# Sizing up side chains in a minibinder for replication-associated recombination protein A

The starting design is a 72-residue minibinder that lays its second and third helices against bacterial replication-associated recombination protein A.

Target sequence: MNENKKIENHHSIPLAERMRPVSLDDFSGQEHLVGRGRLLRELISNGKIPSLLLWGPPGSGKTTLASILAHSIQADFIFFSAVLSGVKEIRKIVEETKGKKEGEDKPTILFVDEIHRFNKNQQDALLPHVESGLLTLIGATTENPSFEVIAPLLSRCQLLLLQPLTVEDIISILQRLCTTKPPD

Starting binder: NEEIRELKDRVEKEMEKAEEHLEGEDRDYAIVFFKFLIDAIDSLQSIDDEEVIEKILKLVKPLLDEFIKEIQ

Predicted complex (target, then binder):
């Protein structure tokens, strides 16, 4: 963790752009949220994503969907593992976000995978920054979040129910990823 | 299926390496990519059709190989 080494790759298009889905049109499945006129398309068109809790089984595309939402509104996207990271890492993210965005209107989305495993100290450390709007939280969980997410944080989030992706959905997403175009 | 488990283990190992050695935006989006592959692999566990499983693995493996090359 102490090494601040940058990627030494000299490709003309950054890695983060070449290998990720960039829009809801690249996503298959979750039609009740992603379809025309549905919630997620409306949120993107308005340019503002509220804090969300994505509740669904493994294989429902929670991480992919969160990254698409962030990209679609030109937000910074930060992945945070509830299992591997502690309060110290939350504070580091907060300081870096404050430093990057002084006076700018670019949102930062913090994605917390397996948020049901977040302990109370981690949630308490995160809560003020969700409340202030410094961070937009997107949490992902396979469990009912009402049991493990503290009430103040839960009240800040809109709960979205996800379904498993079908085989056809998975193949569609994978095939789109395989069509990465080279830079000009 | 033991091939599925081996592929998931490989993706998880590569994700750990990326988390330790990449920084900032490159790290976070690499993890998103690996998590998507894990989601795809996890969805296979409820499928009995070996031909379908093989078709998906043939898409996943080249994507993983290509991505690992790009982050080196």
């Amino acid at each position: 963790m102490n090494e601040n080494k940058k990627i030494e790759n000299h490709h003309s298009i950054p890695l983060a752009e070449r290998m990720r889905p960039v829009s809801l049109d690249d996503f298959s499945g979750q039609e009740h949220l992603v379809g025309r006129g549905r919630l997620l398309r409306e949120l993107i068109s308005n340019g503002k994503i509220p804090s969300l809790l994505l509740w669904g089984p493994p294989g429902s595309g929670k991480t992919t969907l969160a990254s698409i939402l962030a990209h679609s509104i030109q937000a910074d996207f930060i992945f945070f593992s509830a299992v591997l990271s502690g309060v110290k890492e939350i504070r580091k993210i907060v300081e870096e976000t404050k430093g990057k965005k002084e006076g700018e209107d670019k949102p930062t989305i913090l994605f917390v995978d397996e948020i049901h495993r977040f302990n109370k100290n981690q949630q308490d450390a995160l809560l003020p920054h969700v409340e202030s709007g410094l961070l937009t939280l997107i949490g992902a969980t396979t469990e009912n979040p009402s049991f493990e997410v503290i009430a103040p944080l839960l009240s800040r989030c809109q709960l979205l129910l996800l379904q498993p992706l079908t085989v056809e959905d998975i193949i569609s997403i994978l095939q789109r990823l395989c069509t990465t175009k080279p830079p000009d | 299926n033991e091939e599925i488990r081996e592929l998931k283990d490989r993706v998880e190992k590569e994700m750990e390496k990326a988390e330790e050695h990449l920084e900032g935006e490159d790290r976070d989006y690499a993890i998103v990519f690996f998590k998507f592959l894990i989601d795809a692999i996890d969805s296979l566990q409820s499928i009995d059709d070996e031909e379908v499983i093989e078709k998906i693995l043939k898409l996943v493996k080249p994507l993983l190989d290509e991505f690992i090359k790009e982050i080196q």

Helix 2 runs from the target's Phe77 and Phe79 past Thr63 to the loop at Pro58. Helix 3 follows the target helix from Val167 to Cys178 and ends near Leu15.

Structures and effects here are computed rather than measured, with each outcome reflecting how a structure prediction model scores the interface. Each mutant is compared with the reference, the best design so far.

## V32L

Q: Binder Val32 nestles among the target's Thr63, Ser67 and Phe77. How does leucine compare?

A: Predicted affinity decreases, so valine stays. Leucine trades Ser67 for target Phe79, and binder Lys35 loses Thr63, suggesting limited room here.

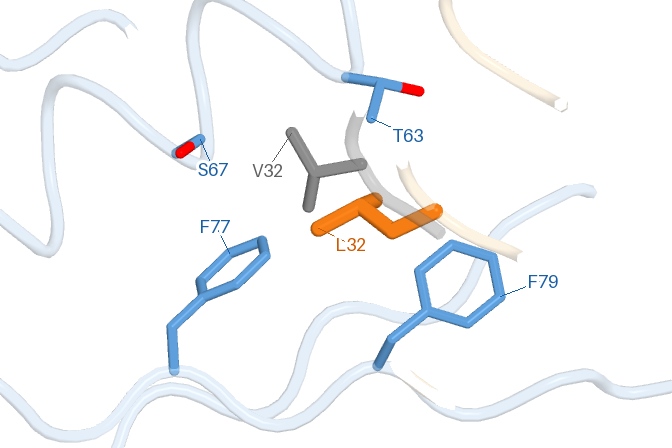
V32L, with the old side chain gray, the new one orange, and target Thr63, Ser67, Phe77 and Phe79 blue. Each close-up shows one of several predicted models, with close polar atoms joined by dashes; the discussion ignores those that don't recur across predictions.

## Y29V

Q: Binder Tyr29 touches target Ala16, Arg20 and Phe77 and hydrogen-bonds to Arg20. What happens with valine?

A: The prediction is about level, and the reference stands. Valine keeps only Ala16, so tyrosine's other interactions apparently bring little net benefit.

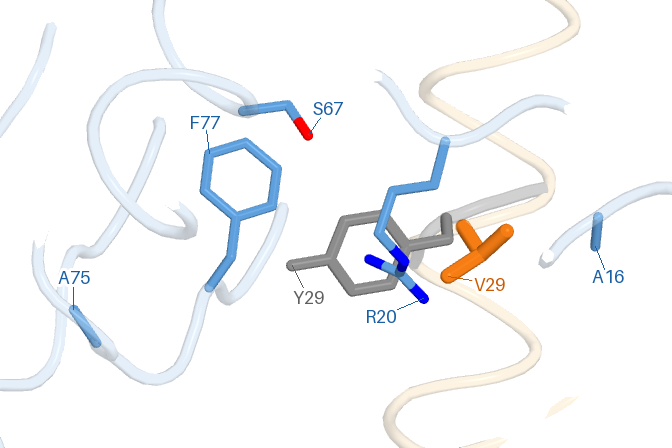
Y29V beside target Ala16, Arg20 and Phe77.

## D28V

Q: Binder Asp28 rests on target Phe79. What does an uncharged valine do there?

A: Predicted binding hardly changes, and aspartate stays. Valine meets target Phe77 while binder Val32 loses it, perhaps an even exchange.

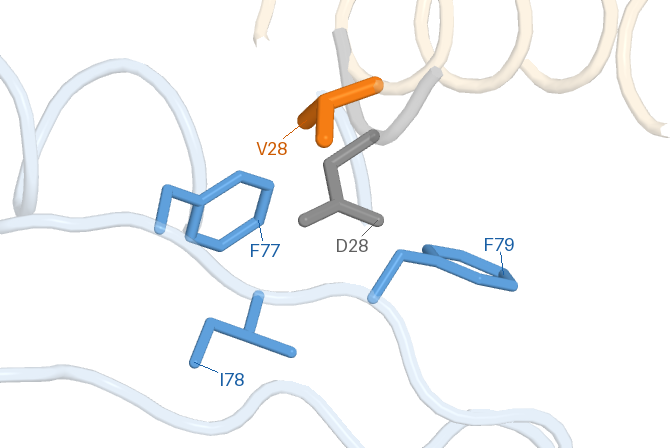
D28V with target Phe77, Ile78 and Phe79.

## V52L

Q: In helix 3, Val52 contacts target Val167. Does lengthening it to leucine matter?

A: Hardly at all by the score, so valine remains. The extra carbon finds no partner beyond Val167.

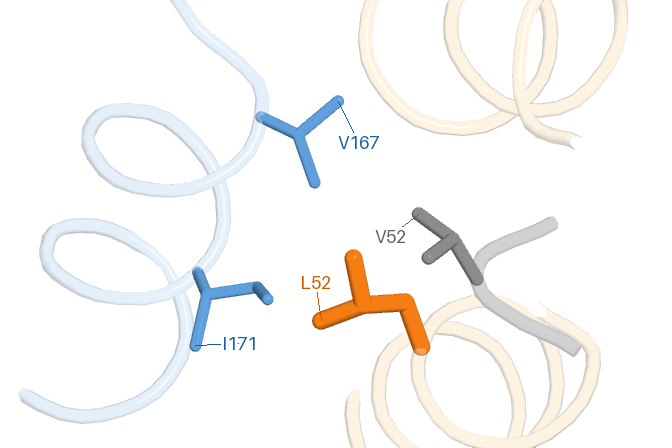
V52L near target Val167 and Ile171.

## L59M

Q: Binder Leu59 lies against target Leu174 and Gln175. How does flexible methionine fare?

A: It roughly ties in the prediction and is set aside. Methionine adds target Ile171 and Cys178, and binder Glu25 gains a salt bridge to target Arg20. More contacts need not mean better predicted binding.

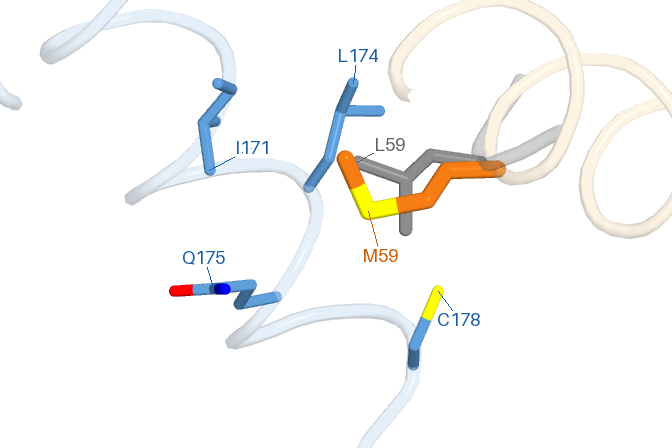
L59M among target Ile171, Leu174, Gln175 and Cys178.

## K35S

Q: Binder Lys35 touches target Thr63 and Phe79 and forms a salt bridge with Asp113. What if it becomes serine?

A: Predicted affinity holds steady, and lysine is retained. Serine reaches only Thr63. The salt bridge may barely repay the cost of shedding water from its charges.

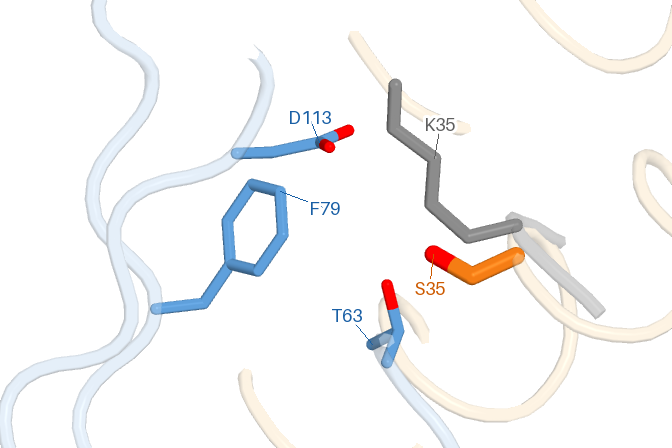
K35S with target Thr63, Phe79 and Asp113.

## E25Y/D28L/V60R

Q: Binder Glu25 has no consistent target partner, Asp28 meets target Phe79, and Val60 meets target Leu174. What follows when they become tyrosine, leucine and arginine?

A: The mutant is a far poorer predicted binder and is dropped. Its placement is too uncertain to read contacts from. Putting arginine's charge against hydrophobic Leu174 is a plausible cause, but no substitution is isolated.

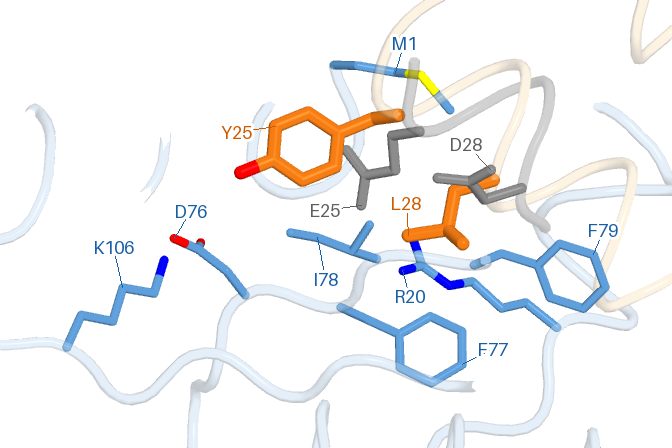
E25Y and D28L, with target residues including Arg20, Asp76, Phe77 and Phe79.

## F67W

Q: Binder Phe67 sits against target Leu15 and Met19. What difference does tryptophan make?

A: Very little by the score, so phenylalanine stays. The larger ring contacts target Ala16 instead, which binder Tyr29 gives up, so packing seems merely redistributed.

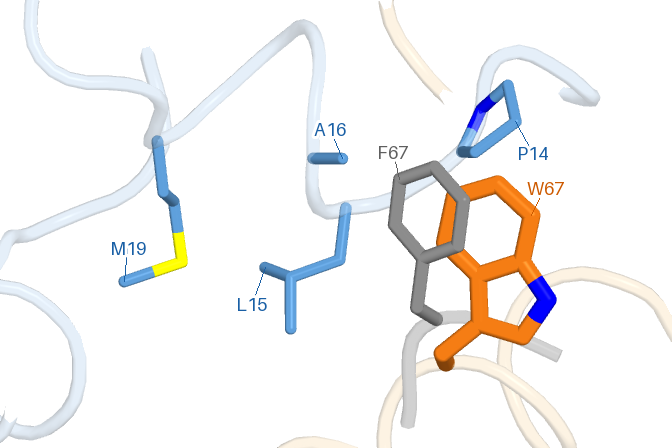
F67W near target Leu15, Ala16 and Met19.

## F33L

Q: Phe33 in helix 2 only grazes target Met19. How does leucine do in its place?

A: It comes out behind in the prediction and is discarded. Leucine reaches target Leu177 and the binder shifts. Its Asp26 gains target Pro14 and Leu15, but its Tyr29, Val32 and Lys35 lose packing against Arg20, Ser67 and Thr63, respectively. The phenyl ring may help seat the helix.

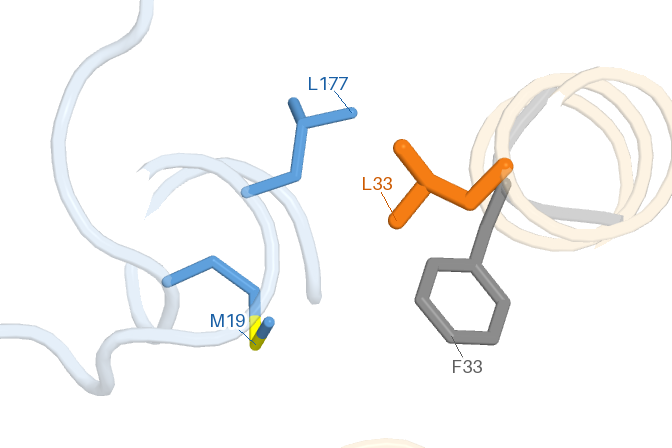
F33L with target Met19 and Leu177.

## E23Q

Q: Glu23, in a binder loop, makes no lasting target contact. What does neutral glutamine change?

A: The score is essentially unmoved, and the reference stands. Glutamine finds no steady partner either, which probably explains the tie.

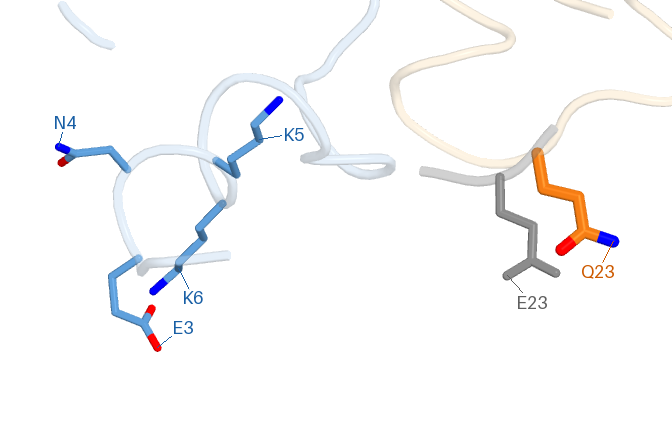
E23Q with target Glu3, Asn4, Lys5 and Lys6.

## I41V

Q: Ile41 in helix 2 also lacks a regular target partner. What comes of trimming it to valine?

A: Predicted binding is similar, and isoleucine remains. Valine stays off the interface. Binder Glu70 loses its salt bridge to target Arg18, apparently at little cost.

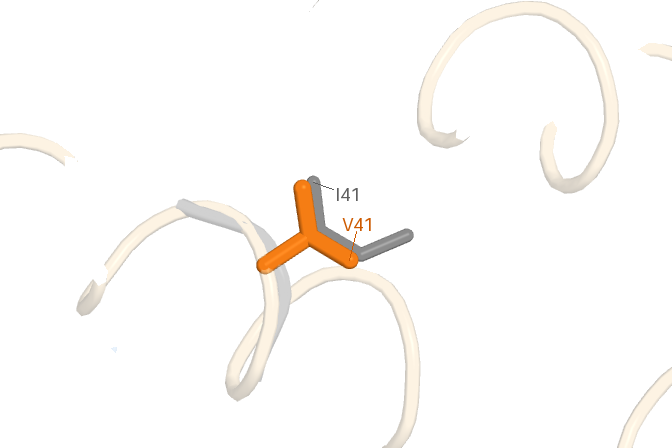
I41V, with no target residue close enough to draw.

## D42Y

Q: Binder Asp42 leans on Pro58 in a target loop. How does tyrosine compare?

A: Predicted affinity increases, and this mutant becomes the reference. Tyrosine also contacts Pro58, and aromatic rings often stack well on proline, a likely reason for the gain. It comes despite binder Tyr29 losing target Ala16, Phe67 losing Met19, and Glu70 losing its bridge to Arg18. Binder Glu25 also approaches the like-charged target Asp76.

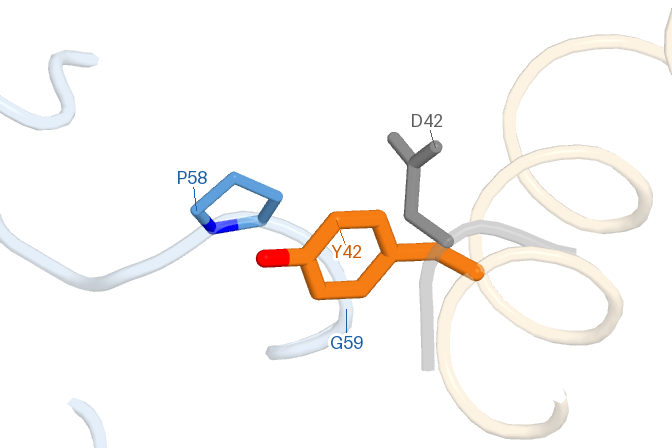
D42Y beside target Pro58 and Gly59.

## D26N

Q: In this reference, binder Asp26 touches target Ile13. What is the effect of asparagine?

A: The two are about even in the prediction, so aspartate stays. Asparagine has no stable contact. Binder Tyr29, Val32 and Phe67 pick up target Ala16, Arg20 and Met19, respectively, perhaps compensating.

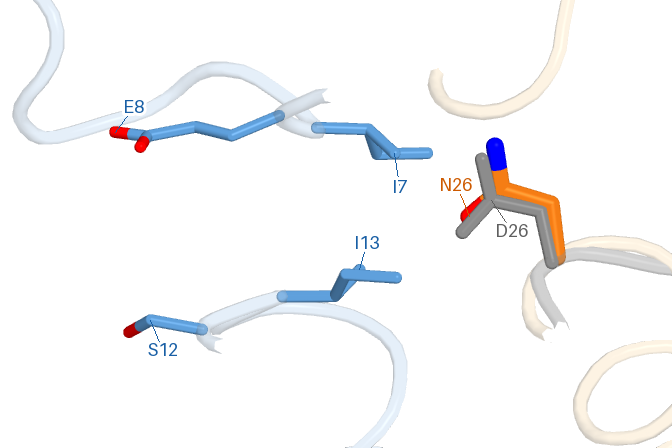
D26N near target Ser12 and Ile13.

## I31W

Q: Binder Ile31 presses against target Phe79. What happens with tryptophan?

A: The substitution is predicted to diminish binding and is left out. Tryptophan still meets Phe79, but binder Lys35 loses that ring, while binder Leu63 and Phe67 lose target Met19 and Ala16. The bulk may crowd its neighbor and disturb the wider fit.

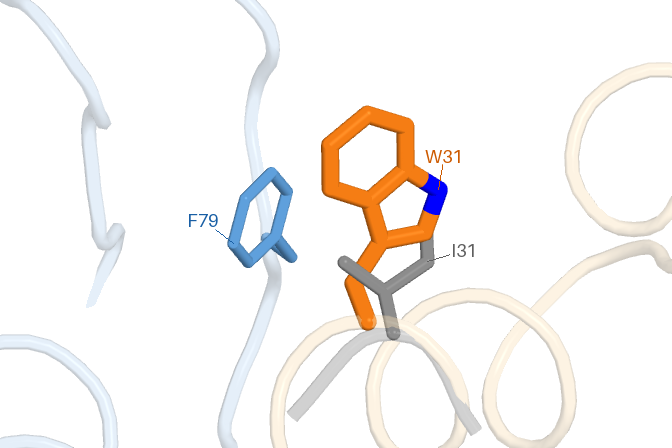
I31W against target Phe79.

## R27K/Y29E/I47E

Q: Binder Arg27 brushes target Phe79, Tyr29 touches and hydrogen-bonds to target Arg20, and loop residue Ile47 meets target Val167. What do a lysine and two glutamates bring?

A: The mutant is superior by the score and becomes the reference. Glu29 forms a salt bridge with Arg20, Glu47 keeps Val167, and Lys27 has no steady partner. Binder Val32 and Phe36 gain Arg20, Phe36 adds target Pro21, and binder Glu25 no longer sits close to target Asp76. Binder Leu59 and Leu63 lose target Gln175 and Cys178. Charge pairing and closer packing around Arg20 may explain the gain, though no single substitution can be credited.

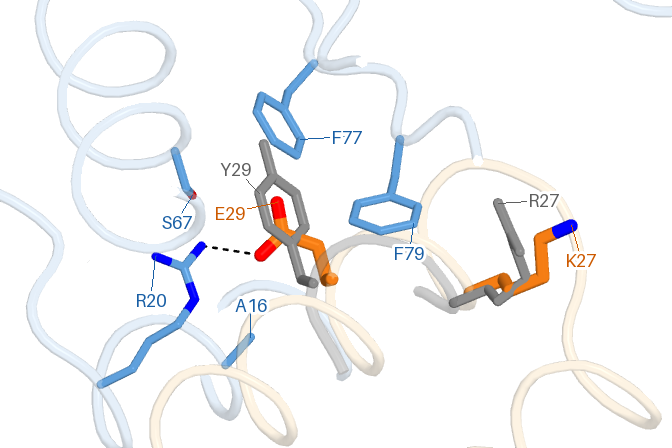
R27K and Y29E with target Arg20, Phe77 and Phe79.

## H21N

Q: His21 in helix 1 has no persistent target contact. Does asparagine alter anything?

A: Predicted affinity is much the same, and histidine stays. Asparagine is likewise unengaged, and binder Ser43 loses target Ile170 without evident cost.

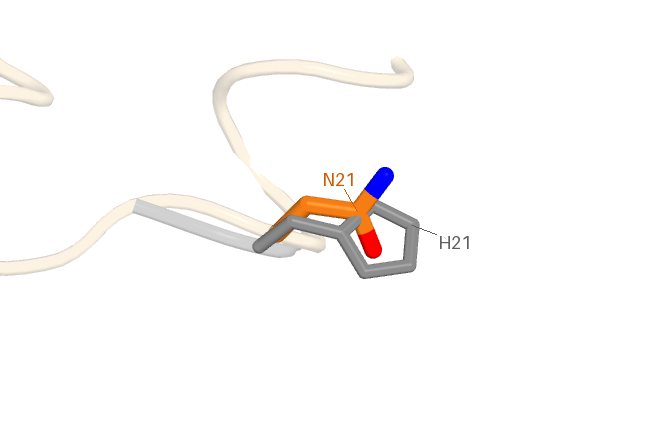
H21N, with no target residue near enough to show.

## The design with R27K/Y29E/D42Y/I47E

The best design carries these four substitutions. It comes out far ahead of the start in the prediction, with a confidently modelled interface.

Final binder: NEEIRELKDRVEKEMEKAEEHLEGEDKDEAIVFFKFLIDAIYSLQSEDDEEVIEKILKLVKPLLDEFIKEIQ

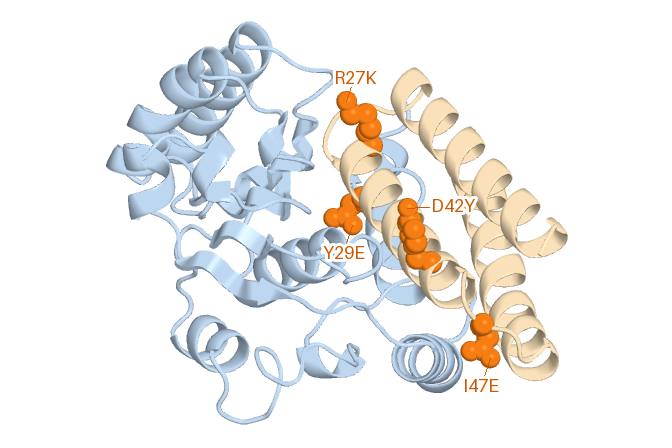
The final complex, with the target pale blue, the binder pale orange and the substituted side chains as orange spheres.

## What this target wants

The predictions favor a largely hydrophobic interface. Binder Ile31 covers target Phe79, a compact Val32 fits beside Thr63 and Phe77, and Phe36 spans the target's Arg20, Pro21, Ile173, Leu174 and Leu177. From helix 3, Val52, Ile56 and Leu59 line target Val167, Ile171 and Leu174, while binder Leu63 and Phe67 cover Met19. Binder Asp28 and Asp39 add hydrogen bonds to the target backbone.

The clearest predicted gain from one substitution is an aromatic tyrosine at binder position 42, against target Pro58. Glutamate at 29, facing target Arg20, is favored in combination with Lys27 and Glu47.

The predictions argue against enlarging binder Ile31 to tryptophan or Val32 to leucine, and against swapping Phe33 for leucine. They strongly disfavor E25Y/D28L/V60R, possibly because it puts a charge against the target's hydrophobic helix face.